# Design review: a minibinder for a Deinococcus DUF1844 domain-containing protein

Target sequence: MPNADFVGLVQSLLSTAEGAMGEFSPVHHRVQNDGLARDRAKKTVESSLRLLIMLQEKTRGNLDFTESDILSSAIQVVRDYHHQFEA

Starting binder: MSSSSSSSLSEFAKELLEGAEELAEEMEELAEDSSSGGSSSRRLRRLIRDLMDRVKRFIRILS

Structure prediction before any mutation:
């Protein structure tokens, strides 16, 4: 049975990365032309990814299938977000 | 999830808390720089509160 506190933490980390991506949106063209705002959004996405990877390493061998799938999926989504900052 | 060595779990909880606090500060800076309006800042600050709550809850089950 998946641990609700673990799943909630993973989902919260994913949500922070999604929130940062919302501030990067092309709708706000000033944000695209402002390297500082872009750098802050990228930094937030990188920090979320780093924490998710740390969770994966620290919980290796101790997750059920559902927990492992949720974590792996979240890592991949946030990696894709990070890729969007690469020119 | 509940297997433990007190040194190893203490390090895990410390790393998680420190990383989460750093992430929360980065999100706060992002929320302050949002020029799109108060709803964006409010959403980011809600995400910060949710994150810290989830971190503290998870650390509790580690101890």
């Amino acid at each position: 049975m998946p641990n609700a506190d673990f799943v909630g933490l993973v989902q919260s980390l994913l949500s922070t990365a999604e929130g940062a991506m919302g501030e990067f949106s092309p709708v706000h063209h000033r944000v695209q032309n402002d390297g500082l705002a872009r750098d802050r959004a990228k930094k937030t996405v990188e920090s979320s990814l780093r924490l998710l990877i740390m969770l994966q390493e620290k919980t290796r061998g101790n997750l059920d299938f559902t927990e492992s799938d949720i974590l792996s999926s979240a890592i991949q989504v946030v990696r894709d977000y990070h890729h969007q900052f690469e020119a | 999830m509940s297997s433990s060595s007190s040194s190893s779990l203490s390090e895990f909880a410390k790393e998680l808390l420190e990383g989460a606090e750093e992430l929360a500060e980065e999100m706060e800076e992002l929320a302050e720089d949002s020029s799109s309006g108060g709803s964006s800042s409010r959403r980011l600050r809600r995400l910060i509160r949710d994150l810290m709550d989830r971190v503290k809850r998870f650390i509790r089950i580690l101890s």

Every structure and outcome described here reflects a computed view of the interface, not a laboratory measurement.

## Trial 1: L23V+R54Y+V55A

For L23V+R54Y+V55A, predicted binding was about unchanged from the starting design, which remained the current lead. In the binder's first helix, Val23 kept leucine's contact with target Ser47 but traded Thr44 and Leu51 for Thr16. In the second, Tyr54 lay against target Gly8 and Leu9 but lost Ser12, while position 55 stayed peripheral.

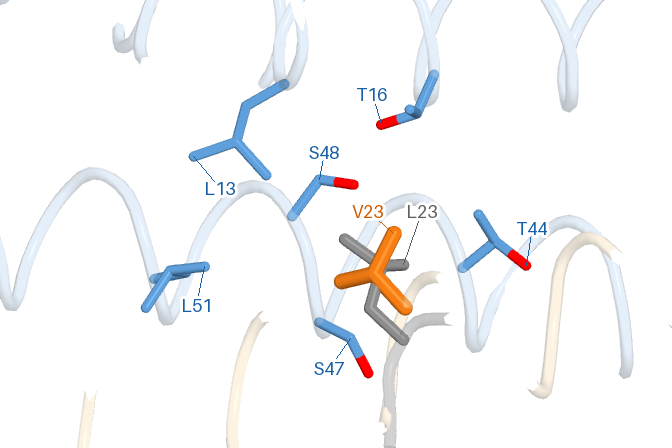
L23V, with the old side chain in gray, the new in orange, and target residues including Thr16, Ser47 and Leu51 in blue. Each close-up shows one of several predicted models, with close polar atoms joined by dashes; only those that persist from model to model count as bonds in the text.

## Trial 2: E15R+F58N

The binder bearing E15R+F58N was predicted to engage the target less tightly than the current lead. Binder Glu15 had formed a salt bridge with target Lys58, and arginine put a like charge there instead. Binder Phe58 had covered target Asp5, Phe6 and Leu9, whereas asparagine exchanged some of that packing for hydrogen bonds to the target backbone. Repulsion, lost nonpolar surface or both could have been responsible.

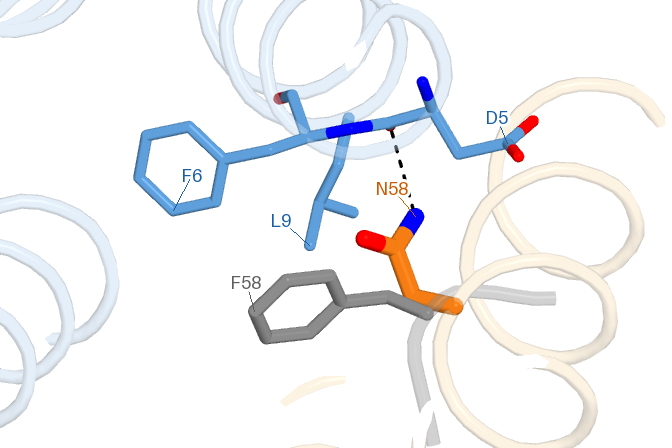
F58N beside target Asp5, Phe6 and Leu9.

## Trial 3: M1S+S40L+L44I

With M1S+S40L+L44I, the binder was expected to bind less tightly. In its second helix, Leu40 touched target Glu23 without serine's hydrogen bond, and Ile44 kept Glu23 but lost target Gly19. Binder position 1 made no lasting contact, so the helix replacements were the likelier causes.

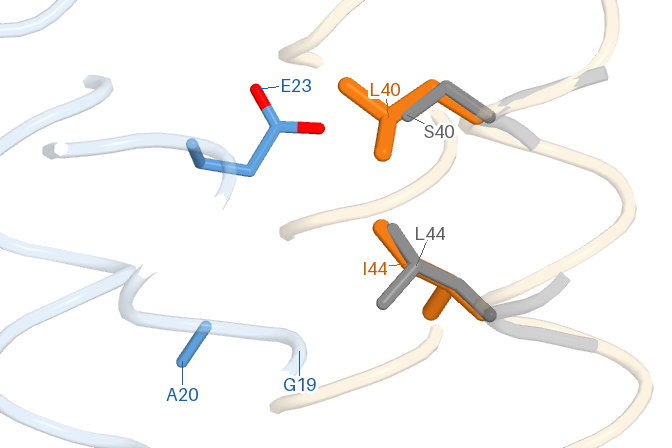
L44I and S40L near target Gly19, Ala20 and Glu23.

## Trial 4: E26I+L30F+D50R

Next came E26I+L30F+D50R, which improved modelled binding and became the current lead. Binder Ile26 gave up a hydrogen bond to target Ser47 and rested against Thr44 as well as Lys43. Binder Phe30 kept leucine's contacts with target Ala20, Glu23 and Ala41 and added Arg40. The binder's new Arg50 found no steady partner. Broader nonpolar packing along the first helix plausibly helped, although no replacement was isolated.

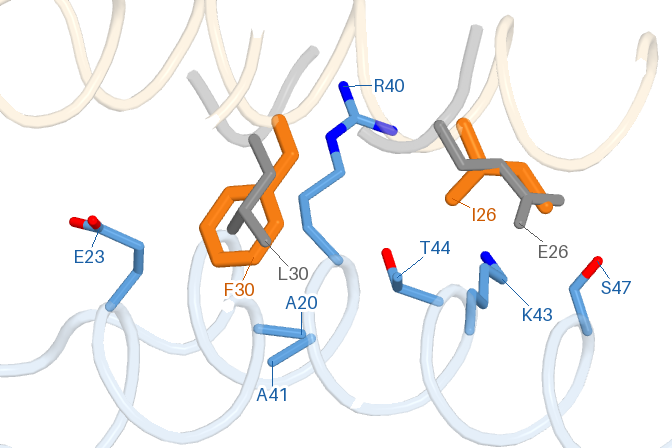
L30F and E26I with target Ala20, Glu23, Arg40, Ala41, Lys43, Thr44 and Ser47.

## Trial 5: S40R+R54S

For S40R+R54S, predicted binding improved, and both replacements joined the current lead. Binder Arg40 lay against target Glu23, where serine had made a hydrogen bond. Binder Ser54 kept target Leu9 but gave up Gly8 and Ser12. A positive charge near the target's glutamate may have helped, but the contacts, mostly losses, did not explain the gain.

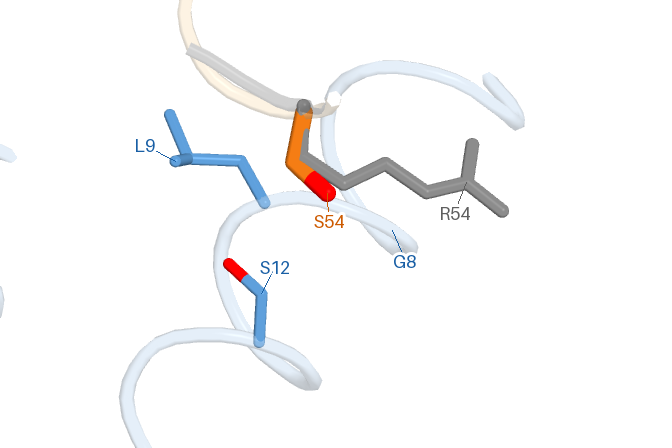
R54S beside target Gly8, Leu9 and Ser12.

## Trial 6: L16F+E29D+R50H

The binder bearing L16F+E29D+R50H was computed to engage less tightly than the current lead. Its Phe16 added target Leu51 and Leu55 to Leu9 and Met54. However, binder Phe12 lost target Leu55 and Thr59, and binder Glu15 lost its salt bridge. Binder Asp29 still paired with target Arg40, and position 50 stayed marginal, suggesting that the bulky ring at 16 had disturbed its neighbors.

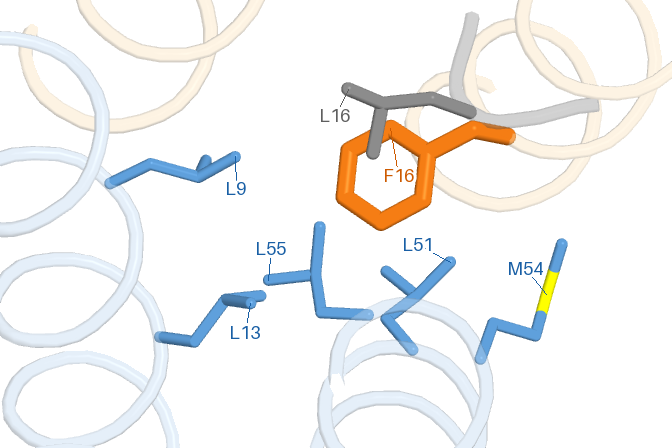
L16F among target Leu9, Leu13, Leu51, Met54 and Leu55.

## Trial 7: D33A+S54P

With D33A+S54P, the binder was expected to bind less tightly. In its connecting loop, Ala33 still met target Leu36 but could not reproduce aspartate's salt bridge to target Arg40. Binder Pro54 added contact with target Ser12. The lost charge pair was a plausible cause, although proline can also strain a helix.

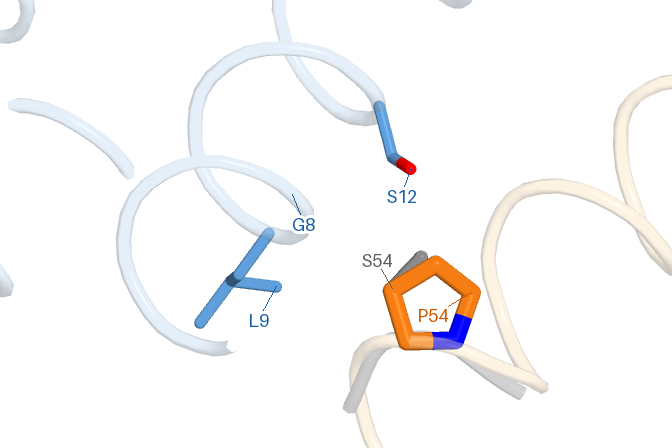
S54P beside target Gly8, Leu9 and Ser12.

## Trial 8: S10R+I61E

Next came S10R+I61E, which left modelled binding about the same and was not retained. Binder position 10 had no steady contact before or after. Binder Glu61 stayed against target Asp5, as isoleucine had, and gained a hydrogen bond to target Asn3. That bond may have offset the cost of bringing like charges together.

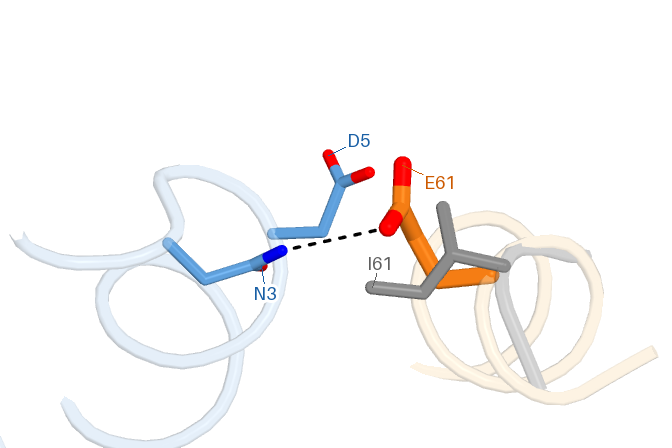
I61E near target Asn3 and Asp5.

## Trial 9: F12D+I26H

For F12D+I26H, predicted binding deteriorated sharply. Binder Phe12 had spanned target Met54, Leu55, Lys58 and Thr59, whereas aspartate reached only Lys58, forming a salt bridge. Binder His26 hydrogen-bonded to target Ser47 but lost Thr44. The new polar interactions apparently could not make up for the lost packing.

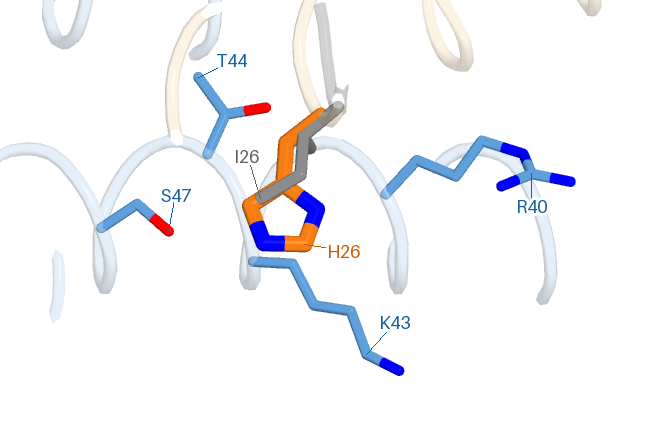
I26H with target Arg40, Lys43, Thr44 and Ser47.

## Trial 10: L23N+E29D+D33Q

The binder bearing L23N+E29D+D33Q was predicted to engage far less tightly than the current lead. Its Asn23 hydrogen-bonded to target Ser47 and Ser48 but abandoned Thr16, Thr44 and Leu51. Binder Asp29 preserved a salt bridge to target Arg40, while binder Gln33 lost one. Both reduced packing and the missing loop charge probably contributed.

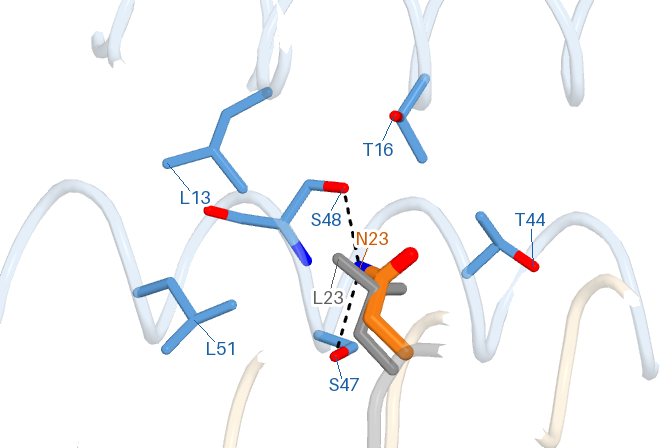
L23N among target Thr16, Thr44, Ser47, Ser48 and Leu51.

## Trial 11: L23A+E29Q+F58M

With L23A+E29Q+F58M, the binder was expected to bind much less tightly. Its Ala23 only grazed target Thr16 and Ser47, and its Gln29 reduced the salt bridge with target Arg40 to a hydrogen bond and packing. Binder Met58 kept phenylalanine's partners. The space vacated by leucine was a likely liability, though the other replacements could have shared the cost.

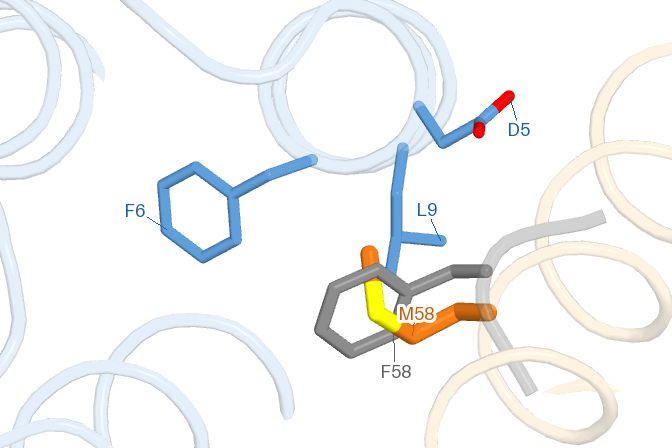
F58M beside target Asp5, Phe6 and Leu9.

## Trial 12: L23E+F58N

Next came L23E+F58N, which greatly worsened modelled binding. The binder could not be placed reliably on the target, so no new contacts could be read. Putting a charge and an amide at formerly hydrophobic contact points may have undermined the grip of both binder helices.

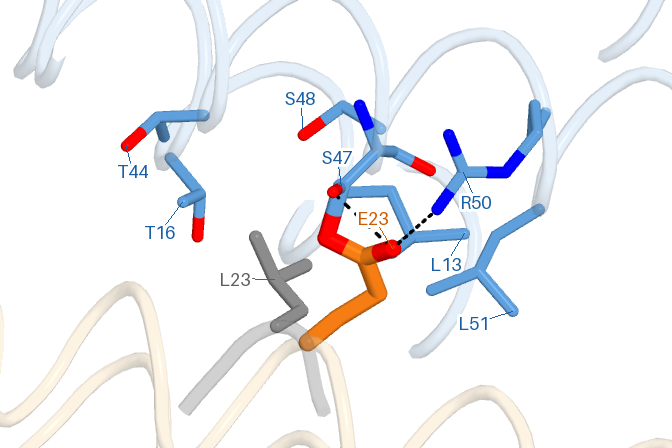
L23E with target Thr16, Thr44, Ser47, Arg50 and Leu51.

## Trial 13: F12L+S35G

For F12L+S35G, predicted binding held roughly steady, and the current lead stood. Binder Leu12 retained target Met54 and Lys58 but lost Leu55 and Thr59, while binder Glu11 gained a salt bridge to Lys58. Binder loop position 35 remained without a steady partner. A smaller hydrophobic side chain thus seemed adequate at 12.

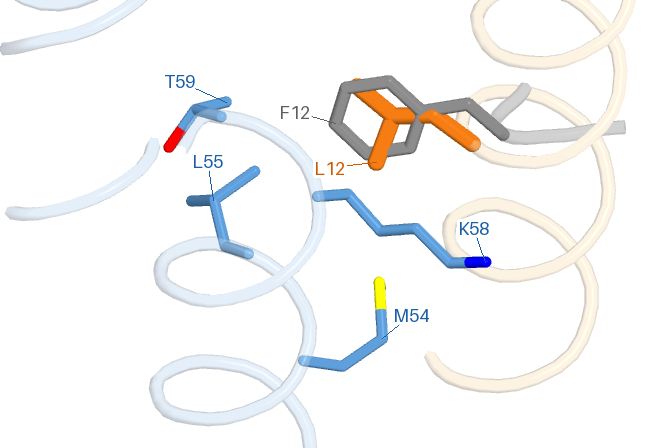
F12L against target Met54, Leu55, Lys58 and Thr59.

## Trial 14: L23T+F30V+D33M

The binder bearing L23T+F30V+D33M was computed to engage far less tightly than the current lead. Its Thr23 held only target Ser47, now with a hydrogen bond, and its Val30 lost target Ala20, Ala37 and Ala41. Binder Met33 spread over target Leu36, Ala37 and Arg40 but offered no salt bridge. Any of these losses could have mattered.

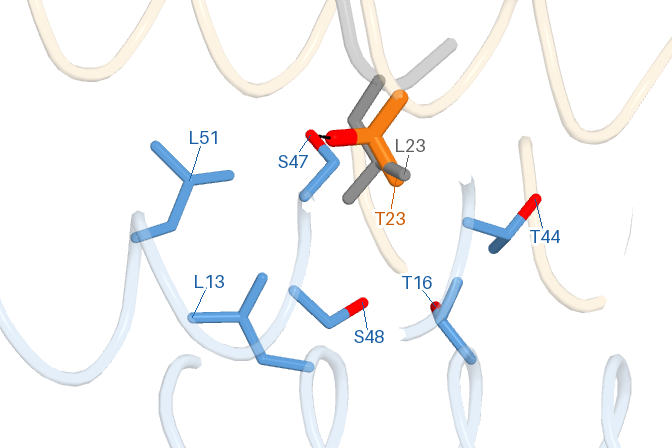
L23T among target Thr16, Thr44, Ser47 and Leu51.

## Trial 15: E29W+D33G+R40Q

With E29W+D33G+R40Q, the binder was expected to bind much less tightly. Neither its Trp29 nor its Gly33 could form a salt bridge with target Arg40, although tryptophan lay against it and made a backbone hydrogen bond. Binder Gln40 still met target Glu23, but without a positive charge. Lost charge complementarity was a reasonable explanation, perhaps compounded by a more flexible loop.

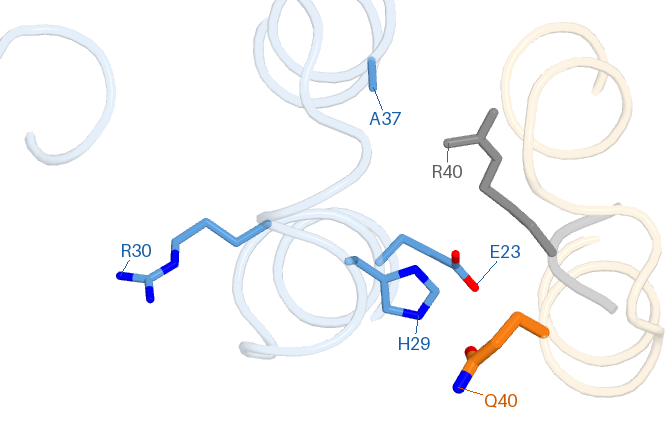
R40Q near target Glu23, His29, Arg30 and Ala37.

## Trial 16: L16F+S35K

Next came L16F+S35K, which worsened modelled binding. Binder Phe16 again reached target Leu51 and Leu55, while binder Phe12 lost target Thr59 and binder Glu15 lost its bridge to target Lys58. Since binder Lys35 made no lasting contact, this echo of trial 6 strengthened the case for crowding at 16.

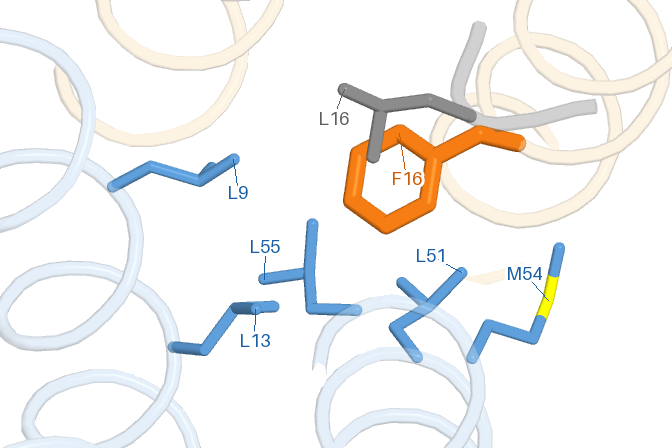
L16F with target Leu9, Leu13, Leu51, Met54 and Leu55.

## Trial 17: L47Y+F58T

For L47Y+F58T, predicted binding deteriorated severely. Binder Tyr47 kept target Ser15 and added Gly19. Binder Thr58 retained target Leu9 and hydrogen-bonded to the Asp5 backbone, but lost Phe6. As in trial 2, binder Leu23 also lost target Leu51. Removing the ring at 58 seemed the likelier cause, though tyrosine was not tested separately.

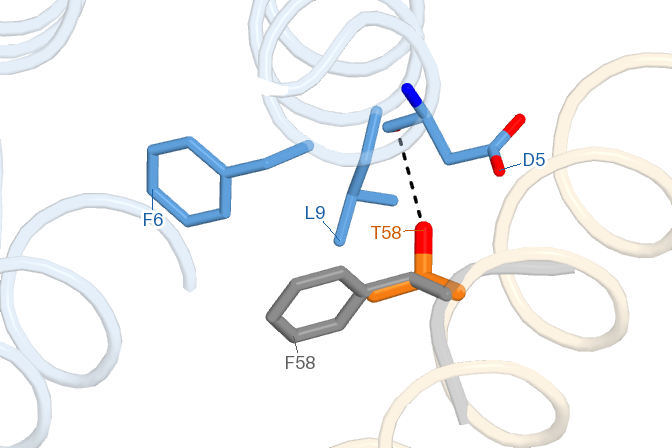
F58T beside target Asp5, Phe6 and Leu9.

## Trial 18: S10R+S54P

The binder bearing S10R+S54P was predicted to engage about as tightly as the current lead, which was kept. Its Arg10 had no steady partner, and its Pro54 touched target Ser12 as well as Leu9. Proline's apparent tolerance here pointed to D33A as the main liability in trial 7.

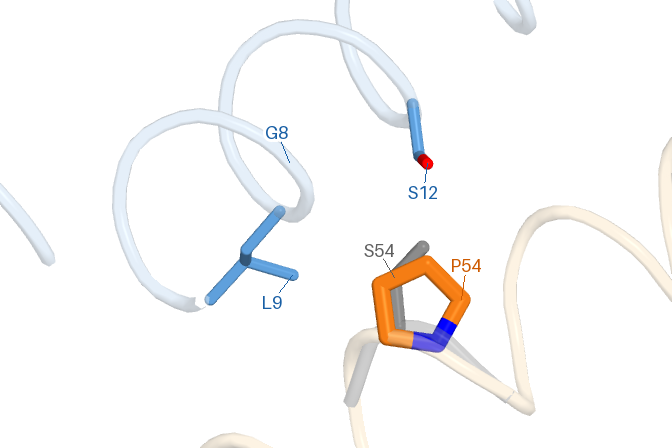
S54P with target Gly8, Leu9 and Ser12.

## Final design: E26I+L30F+S40R+D50R+R54S

The best design carried the replacements from trials 4 and 5. It was predicted to bind more tightly than the start, with a confidently modelled interface.

Final binder: MSSSSSSSLSEFAKELLEGAEELAEIMEEFAEDSSSGGSRSRRLRRLIRRLMDSVKRFIRILS

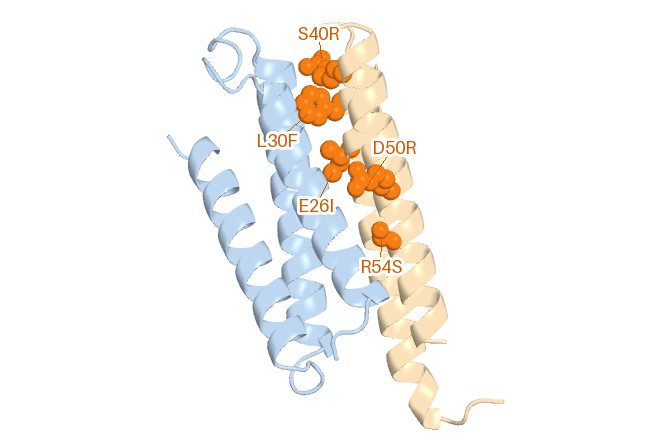
The final complex, with the target in pale blue, the binder in pale orange, and side chains that differ from the start as orange spheres.

## What this target wants from a binder

The predictions favored a hydrophobic face on the binder's first helix. This meant Phe or Leu at 12, against target Met54 and Lys58, and Leu at 16, against target Leu9 and Met54. Binder Leu23 spanned target Thr16, Thr44, Ser47 and Leu51, with valine tolerated in the starting background. Binder Ile26, by target Lys43 and Thr44, and Phe30, over target Ala20, Ala37 and Ala41, were favored together. On the second helix, the preference was for Phe58 over target Asp5, Phe6 and Leu9.

Around that core, the predictions favored complementary charges: binder Glu15 by target Lys58, binder Glu29 and especially Asp33 by target Arg40, and binder Arg40 and Arg43 by target Glu23. Binder Arg40 arrived together with Ser54, and Arg43 was never varied, so their individual value remained uncertain. Binder positions 10, 54 and 61 appeared more permissive.

Judging from combined replacements, the predictions disfavored alanine or polar residues at binder position 23, small polar residues at 58, aspartate at 12, phenylalanine at 16, and loss of the acid at 33. Designs that traded core packing for new hydrogen bonds were repeatedly predicted to bind less tightly.